Scientist: The target is a head-tail connector protein from Bacillota: MPTLQDVKDYLGIDYMDAATDRRLTQIISVANKYLEGSLGTGFPTEDPRVKELALIVIADLYDNHTLNEKVAGNIRRLVEDFSLQIRLDMRTAGEVV

The starting design is a 66-residue minibinder: SDEDYERRLNALFEEAFRIGDIFNRIARSTEDEEEEQRAYAFYKVMVEEMLEKIRKLIKEIRRRRS

A model of the two together, with the target as the first chain:
């Protein structure tokens, strides 16, 4: 998962503000729970593809879906399609044990 | 323009969906483990590139609106 600083860098927030930091921390928590529900418990939080997807979701939540309803729907579908692929990857990695 | 960036972003999403559909079709229809692994390796590279393009375009859109 991206860190608070990763998210601030992506969003172009270069200042310290306690209210903004609390809002972003809450959004990261929401994105994490959403991805857990979609990708499964124990999903690969350090996978670069997961980090990219998380930033996309976080930015949409932070902007309050200002990209529009189609983009929000496309993000949900992107997560769903990606979840199948991640689940397959996790099965393959488990077999190497 | 807002309309231009929306069109570009939708095109990236549609391309990402096409790549995922191709991989899913192969994964469901093949019993050849080597073919599945080659398709998955290709899919991982393509998806990572598409996610990066989408992330960067969203950042650009936010920059223009700020």
């Amino acid at each position: 998962m991206p860190t608070l600083q990763d998210v601030k860098d992506y969003l172009g927030i270069d200042y310290m503000d306690a209210a903004t930091d609390r809002r972003l921390t809450q959004i990261i928590s929401v994105a994490n729970k959403y991805l857990e529900g979609s990708l499964g418990t124990g999903f690969p939080t350090e996978d670069p593809r997961v980090k990219e997807l998380a930033l996309i979701v976080i930015a949409d939540l932070y902007d309050n879906h200002t990209l529009n309803e189609k983009v929000a729907g496309n993000i949900r579908r992107l997560v769903e399609d990606f979840s199948l692929q991640i689940r397959l990857d996790m099965r393959t990695a488990g077999e190497v044990v | 323009s807002d309309e231009d960036y929306e069109r570009r972003l939708n095109a990236l999403f549609e391309e990402a969906f096409r790549i995922g559909d191709i991989f899913n079709r192969i994964a469901r229809s093949t019993e050849d483990e080597e073919e599945e692994q080659r398709a998955y390796a290709f899919y991982k590279v393509m998806v990572e590139e598409m996610l990066e393009k989408i992330r960067k375009l969203i950042k650009e859109i936010r920059r223009r609106r700020s």

How does it sit?

Colleague: The structures and outcomes here are all computed predictions, unverified by measurement. The binder's first helix lies along the target from Asn68 to Leu88. Its second runs from target Asp89 past Phe82, Arg49 and Ile56 to Tyr10 and Asp63.

Scientist: Binder Phe23, in the first helix, rests against target Gln85 and Leu88. Is it true that Phe23 to Tyr would leave binding unaffected?

Colleague: Yes, predicted binding is essentially unaffected, and we keep the start as the working design. Tyrosine makes no lasting contact, suggesting this packing contributes little.

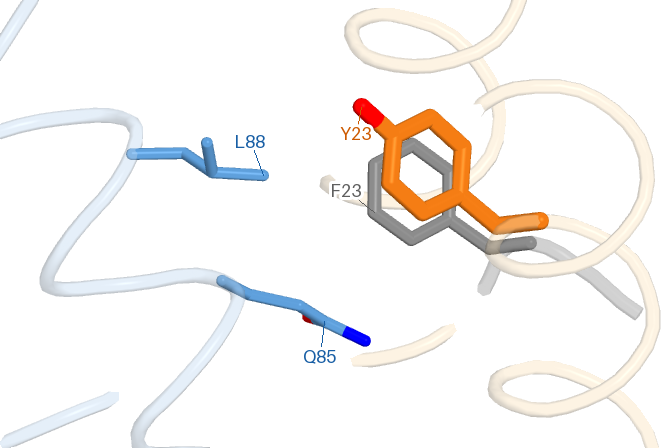
Phe23 to Tyr beside target Gln85 and Leu88, with the old side chain gray, the new orange and target residues blue. Here and below, any dashes link polar atoms that lie close in one sampled model; the text goes by what most predictions agree on, which may be fewer bonds.

Scientist: Binder Asn10 hydrogen-bonds to target Asn74, both Phe13 and Phe17 cover target Leu78, and Lys59 meets target Tyr10. Where does a variant with Asn10 to Tyr, Phe13 to Thr, Phe17 to Tyr and Lys59 to Trp stand?

Colleague: Behind the working design in predicted binding. It has no reliable placement, so lost aromatic packing is only a possible cause.

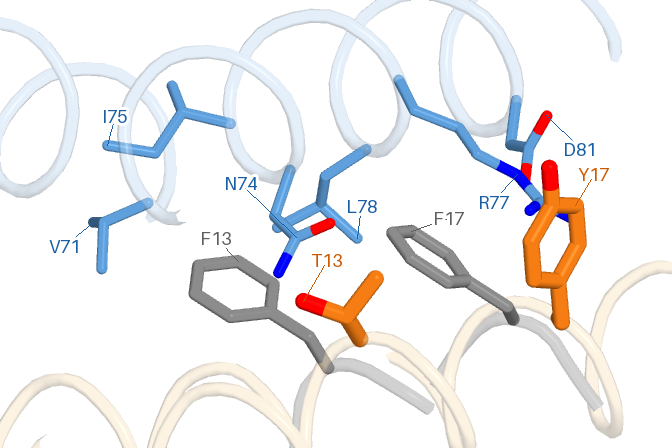
Phe13 to Thr and Phe17 to Tyr, overlaid on the earlier pose near target Asn74 and Leu78.

Scientist: In the second helix, binder Lys44 pairs with target Asp89 but touches the similarly charged target Arg49. Should Lys44 to Tyr be considered a gain-of-binding mutation?

Colleague: No, it is predicted to be neutral, so lysine stays. Tyrosine lies against target Pro48 and Arg49, and binder Leu51 reaches target Leu53. Relieving repulsion may offset losing the salt bridge.

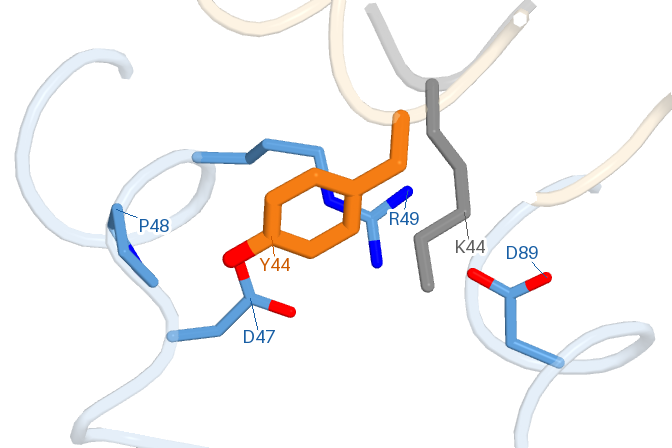
Lys44 to Tyr near target Pro48, Arg49 and Asp89.

Scientist: Binder Glu6 hydrogen-bonds to target Asn68, Phe13 touches target Ile75, Ile54 meets target Ile56, and Arg55 pairs with target Glu52. What's the likely effect of Glu6 to Asp, Phe13 to Leu, Ile54 to Ala and Arg55 to Lys?

Colleague: A predicted loss in binding, with an uncertain pose. Every side chain shrinks, so some may no longer reach their partners.

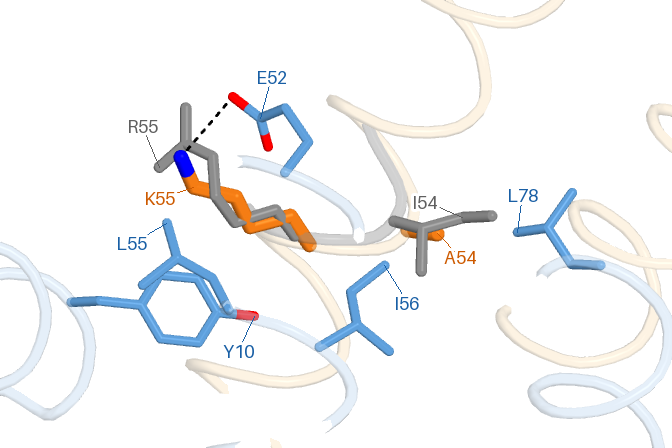
Arg55 to Lys and Ile54 to Ala near target Tyr10, Glu52 and Ile56.

Scientist: Binder Gly20 grazes target Gln85, while Val47, on the other helix, contacts target Phe82. Could Gly20 to Ser with Val47 to Ser give a tighter hold?

Colleague: Yes, a far tighter predicted hold, and this becomes the working design. Ser47 keeps the contact with target Phe82 and hydrogen-bonds to target Gln85, while Ser20 brushes target Asp81. Satisfying the glutamine's amide may help, though neither mutation is isolated.

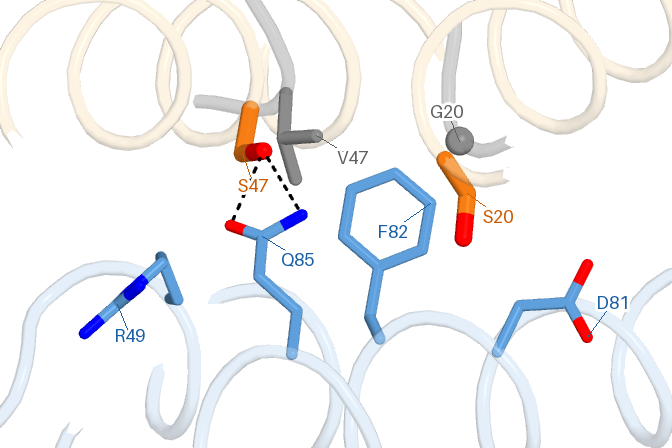
Val47 to Ser and Gly20 to Ser near target Asp81, Phe82 and Gln85.

Scientist: Binder Leu51 nestles among target Leu53, Leu78 and Phe82. Binder Phe17 touches target Arg77, Glu48 meets target Arg49, and Arg62 pairs with target Asp63. Does combining Phe17 to Met, Glu48 to Gln, Leu51 to Ala and Arg62 to Asn sacrifice binding strength?

Colleague: Yes, predicted strength falls sharply. No dependable pose emerges, but removing nonpolar bulk and a salt bridge together is plausibly costly.

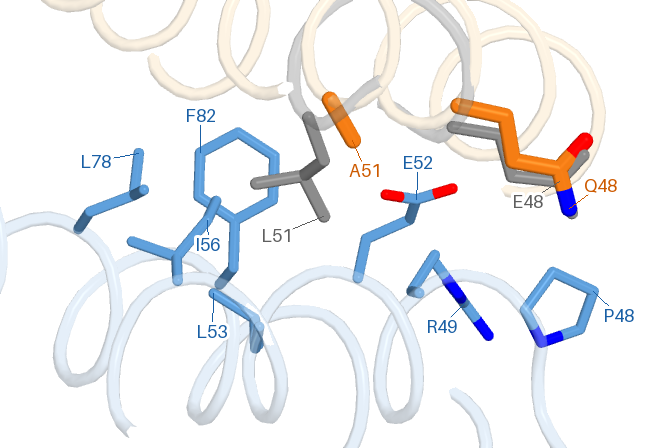
Leu51 to Ala and Glu48 to Gln, overlaid on the earlier pose near target Arg49, Leu53 and Phe82.

Scientist: Binder Arg65 only skims target Thr66 and Leu67, whereas Leu51 fills that nonpolar patch. Is it true that Leu51 to Phe with Arg65 to Asp would leave binding unaffected?

Colleague: No, computed binding drops steeply. The placement is too uncertain to explain why, although the ring may be too bulky there.

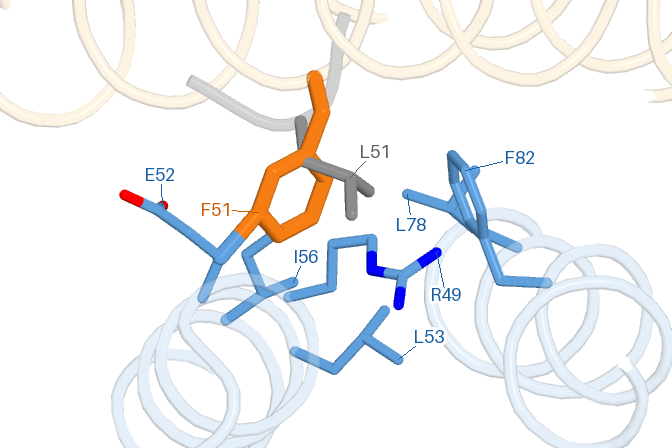
Leu51 to Phe among target Leu53, Leu78 and Phe82.

Scientist: Binder Glu48 leans on target Arg49, and binder Glu52 just reaches the target's own Glu52. Where does Glu48 to Val with Glu52 to Ser stand?

Colleague: Ahead in predicted binding, so both carry forward. Val48 sits against target Pro48, Ser52 stays marginal, and binder Ser20 gains a hydrogen bond to the backbone of target Asp81. Valine may suit the nonpolar proline ring, and less negative charge near target Glu52 may also help.

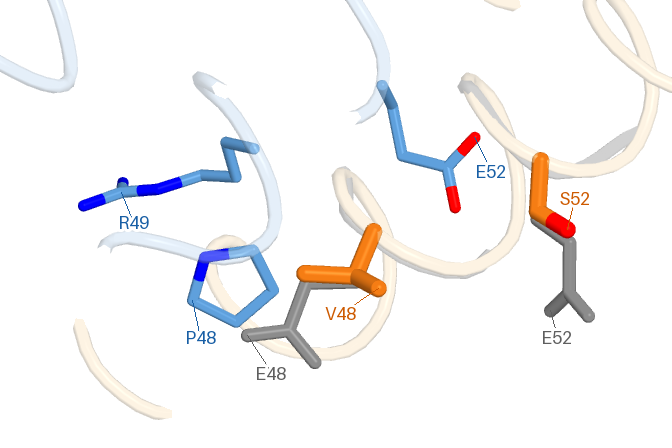
Glu48 to Val and Glu52 to Ser near target Pro48, Arg49 and Glu52.

Scientist: Binder Glu6, Leu9, Phe13 and Phe23 touch target Asn68, Val71, Ile75 and Leu88, respectively. Is Glu6 to Lys, Leu9 to Phe, Phe13 to Tyr and Phe23 to Tyr a gain-of-binding combination?

Colleague: No, it is predicted to lose heavily. Lys6 meets target Ala72, Phe9 spreads onto target Ile75, and Tyr23 disengages. Tyr13 leaves target Ile75 and hydrogen-bonds to target Asp81, whose backbone bond with binder Ser20 disappears. Tyr23 alone is neutral in the starting design, so I suspect the other changes disturb the first helix's fit.

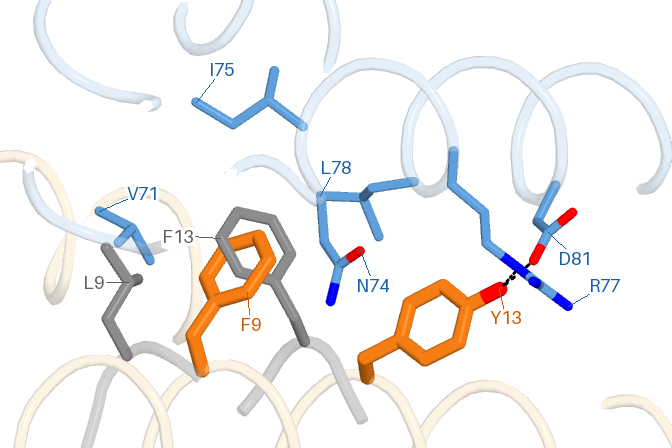
Phe13 to Tyr and Leu9 to Phe near target Val71, Ile75 and Asp81.

Scientist: Binder Phe17 covers target Leu78 and Lys44 pairs with target Asp89, while binder Arg25 and Gln37 lack steady partners. What's the likely effect of Phe17 to Asn, Arg25 to Glu, Gln37 to Lys and Lys44 to Tyr?

Colleague: A large predicted loss, without a trustworthy pose. Replacing the ring at 17 with a small polar amide is one plausible cause.

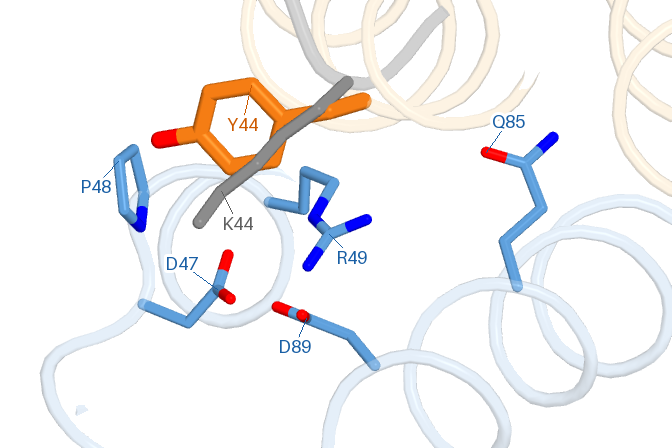
Lys44 to Tyr, overlaid on the earlier pose near target Arg49 and Asp89.

Scientist: Binder Arg55 forms a salt bridge with target Glu52 and lies across target Tyr10, Leu55 and Ile56. Could Arg55 to Gln tighten the hold?

Colleague: No, the modelled hold stays similar, and arginine remains. Glutamine keeps those three neighbours and the backbone hydrogen bond to target Tyr10, and it hydrogen-bonds to target Glu52. The charge itself seems dispensable.

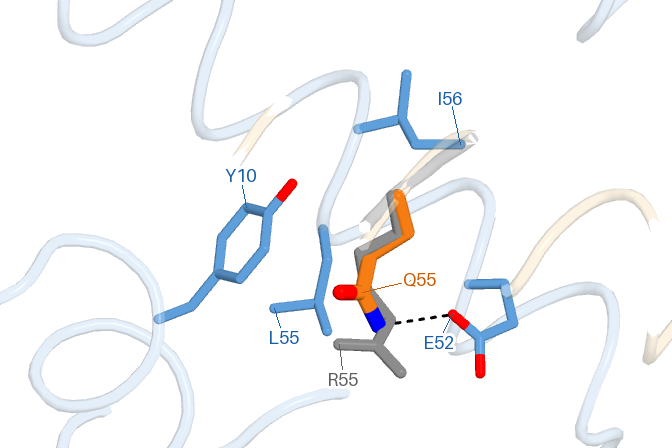
Arg55 to Gln beside target Tyr10, Glu52, Leu55 and Ile56.

Scientist: Binder Lys44 and Leu51 both touch target Arg49. Does Lys44 to Phe with Leu51 to Val sacrifice strength?

Colleague: Yes, a great deal of predicted strength. Phe44 meets target Pro48 and Arg49 but forms no salt bridge. Val51 remains in the patch yet loses target Arg49, and binder Ala16, Ser20 and Phe23 lose contacts too. Since tyrosine at 44 is tolerated in the starting design, the shorter valine is the likelier cause.

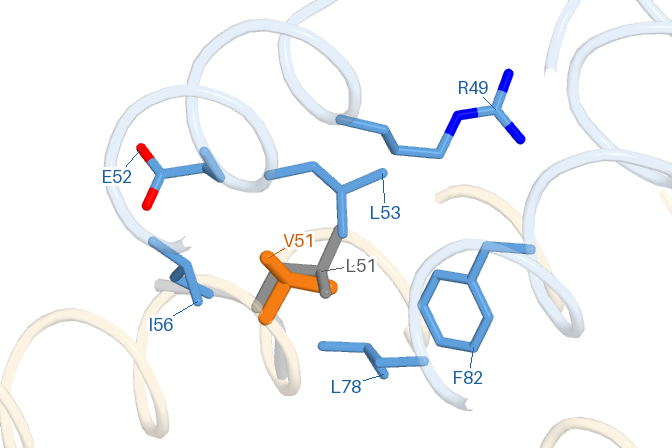
Leu51 to Val among target Arg49, Leu53, Leu78 and Phe82.

Scientist: Binder Tyr40, in the second helix, touches and hydrogen-bonds to target Asp89. Is it true that Tyr40 to Phe would leave binding unaffected?

Colleague: No, predicted binding rises, and Phe40 joins the working design. The ring now rests on target Thr92, although binder Ser20 loses its bond to the target backbone. Perhaps the hydroxyl's hydrogen bond does not repay the cost of shedding water.

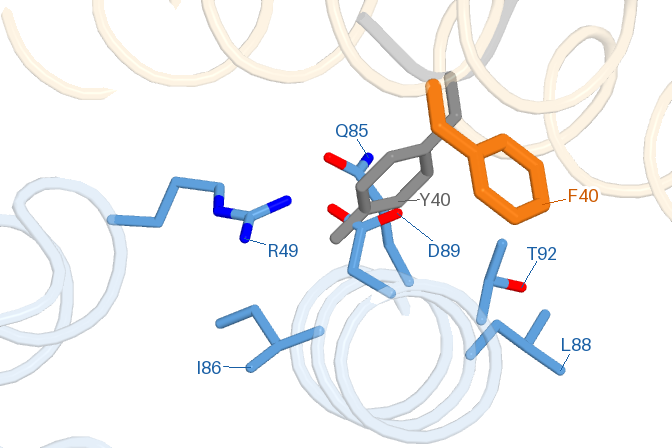
Tyr40 to Phe near target Leu88, Asp89 and Thr92.

Scientist: Binder Ile58 contacts target Ile56, two turns beyond Leu51 in its nonpolar patch. Where does Leu51 to His with Ile58 to Gln stand?

Colleague: Far behind the working design in predicted binding, with no convincing placement. Polar side chains probably match this oily surface poorly.

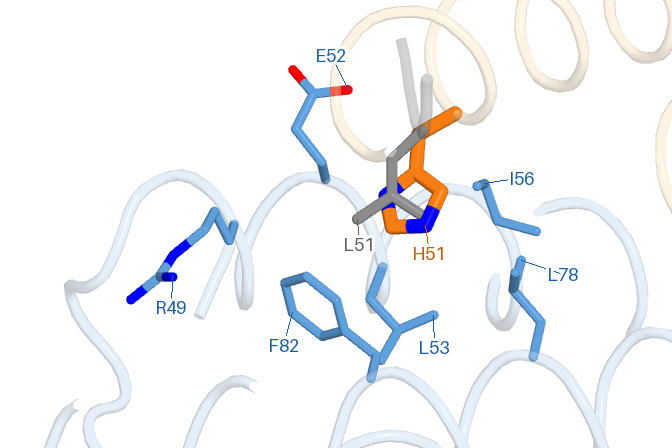
Leu51 to His among target Leu53, Ile56, Leu78 and Phe82.

Scientist: Binder Ala16 touches target Phe82, and Phe17 spans target Asn74, Arg77 and Leu78. Should Ala16 to Glu with Phe17 to Tyr count as a gain-of-binding variant?

Colleague: No, a large loss is predicted. Glu16 presses against target Leu78, Phe82 and the negatively charged Asp81. Tyr17 hydrogen-bonds to target Asn74 but leaves Leu78, while binder Phe13 and Phe40 lose target Ile75 and Thr92, respectively. Repulsion and poorer packing could both contribute.

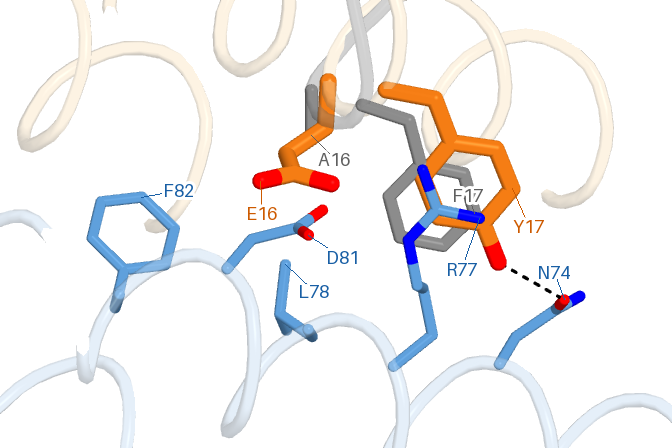
Phe17 to Tyr and Ala16 to Glu near target Asn74, Leu78 and Asp81.

Scientist: Binder Asn24 and Glu36 lightly brush target Leu84 and Thr92, respectively. Binder Met50 has no steady partner, and Lys59 meets target Tyr10. What's the likely effect of Asn24 to Lys, Glu36 to Leu, Met50 to Val and Lys59 to Ala?

Colleague: A predicted gain, and all four carry forward. Lys24 forms a salt bridge with target Asp81 and lies along target Leu84. Leu36 and Val50 only graze the target, Ala59 keeps target Tyr10, and binder Phe40 gains target Leu88. The charge pair is an appealing explanation, but no variant isolates it.

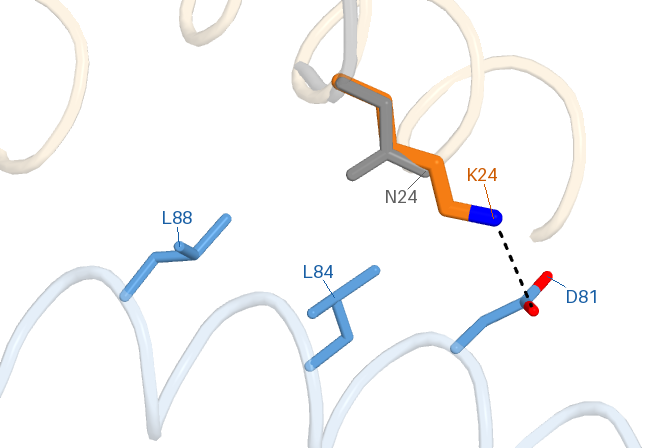
Asn24 to Lys near target Asp81, Leu84 and Leu88.

Scientist: Binder Leu36 skims target Thr92, and Leu51 still sits among target Leu53, Leu78 and Phe82. Could Leu36 to Gly with Leu51 to Asn give a tighter hold?

Colleague: No, a far looser predicted hold. Asn51 retains only target Phe82, and Gly36 has no stable contact. Binder Lys44 regains its salt bridge with target Asp89, but lost nonpolar packing probably outweighs that. Glycine may also weaken the helix.

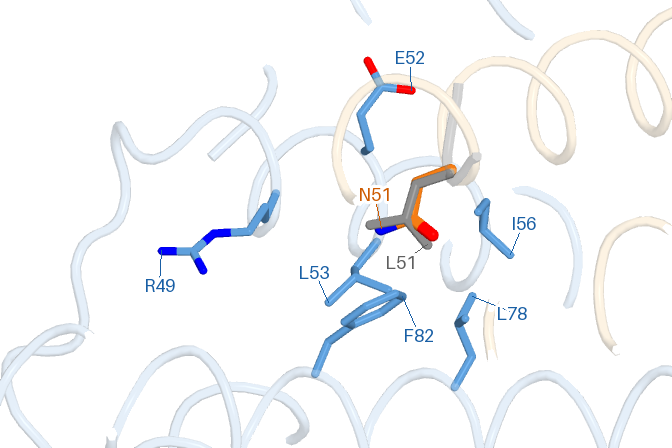
Leu51 to Asn among target Leu53, Leu78 and Phe82.

Scientist: Which design is best overall?

Colleague: The one carrying Gly20 to Ser, Asn24 to Lys, Glu36 to Leu, Tyr40 to Phe, Val47 to Ser, Glu48 to Val, Met50 to Val, Glu52 to Ser and Lys59 to Ala. It has a confidently modelled interface and far better predicted binding than the start: SDEDYERRLNALFEEAFRISDIFKRIARSTEDEEELQRAFAFYKVMSVEVLSKIRKLIAEIRRRRS

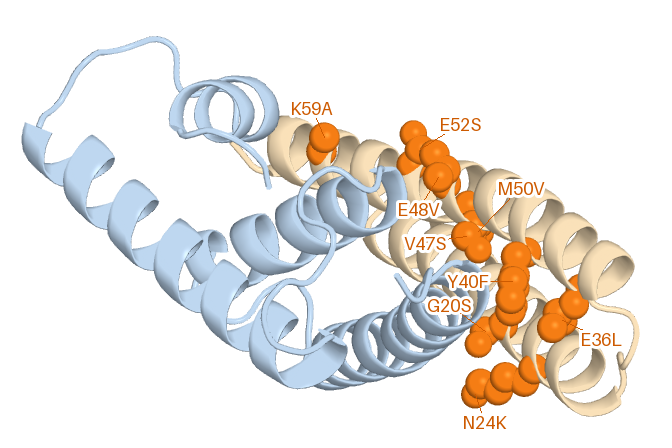
The final complex, with the target pale blue, the binder pale orange and side chains changed from the start as orange spheres.

Scientist: What does this target want from a binder?

Colleague: The predictions favor a nonpolar core: binder Phe13 and Phe17 over target Leu78, small Ala16 against target Phe82, Leu51 among target Leu53, Leu78 and Phe82, and Ile54 and Ile58 on target Ile56. Around it, they favor phenylalanine over tyrosine at binder position 40. From combined mutations, they also favor small hydroxyls at 20 and 47 near target Asp81 and Gln85, valine at 48 against target Pro48, and lysine at 24 beside target Asp81. Binder Arg62 retains its pairing with target Asp63, while position 55 accepts arginine or glutamine.

They disfavor resizing binder Leu51 or making it polar, replacing Phe13 or Phe17, and placing an acid at 16, though each warning comes from variants with several mutations. A new hydrogen bond does not appear to make up for disturbed core packing.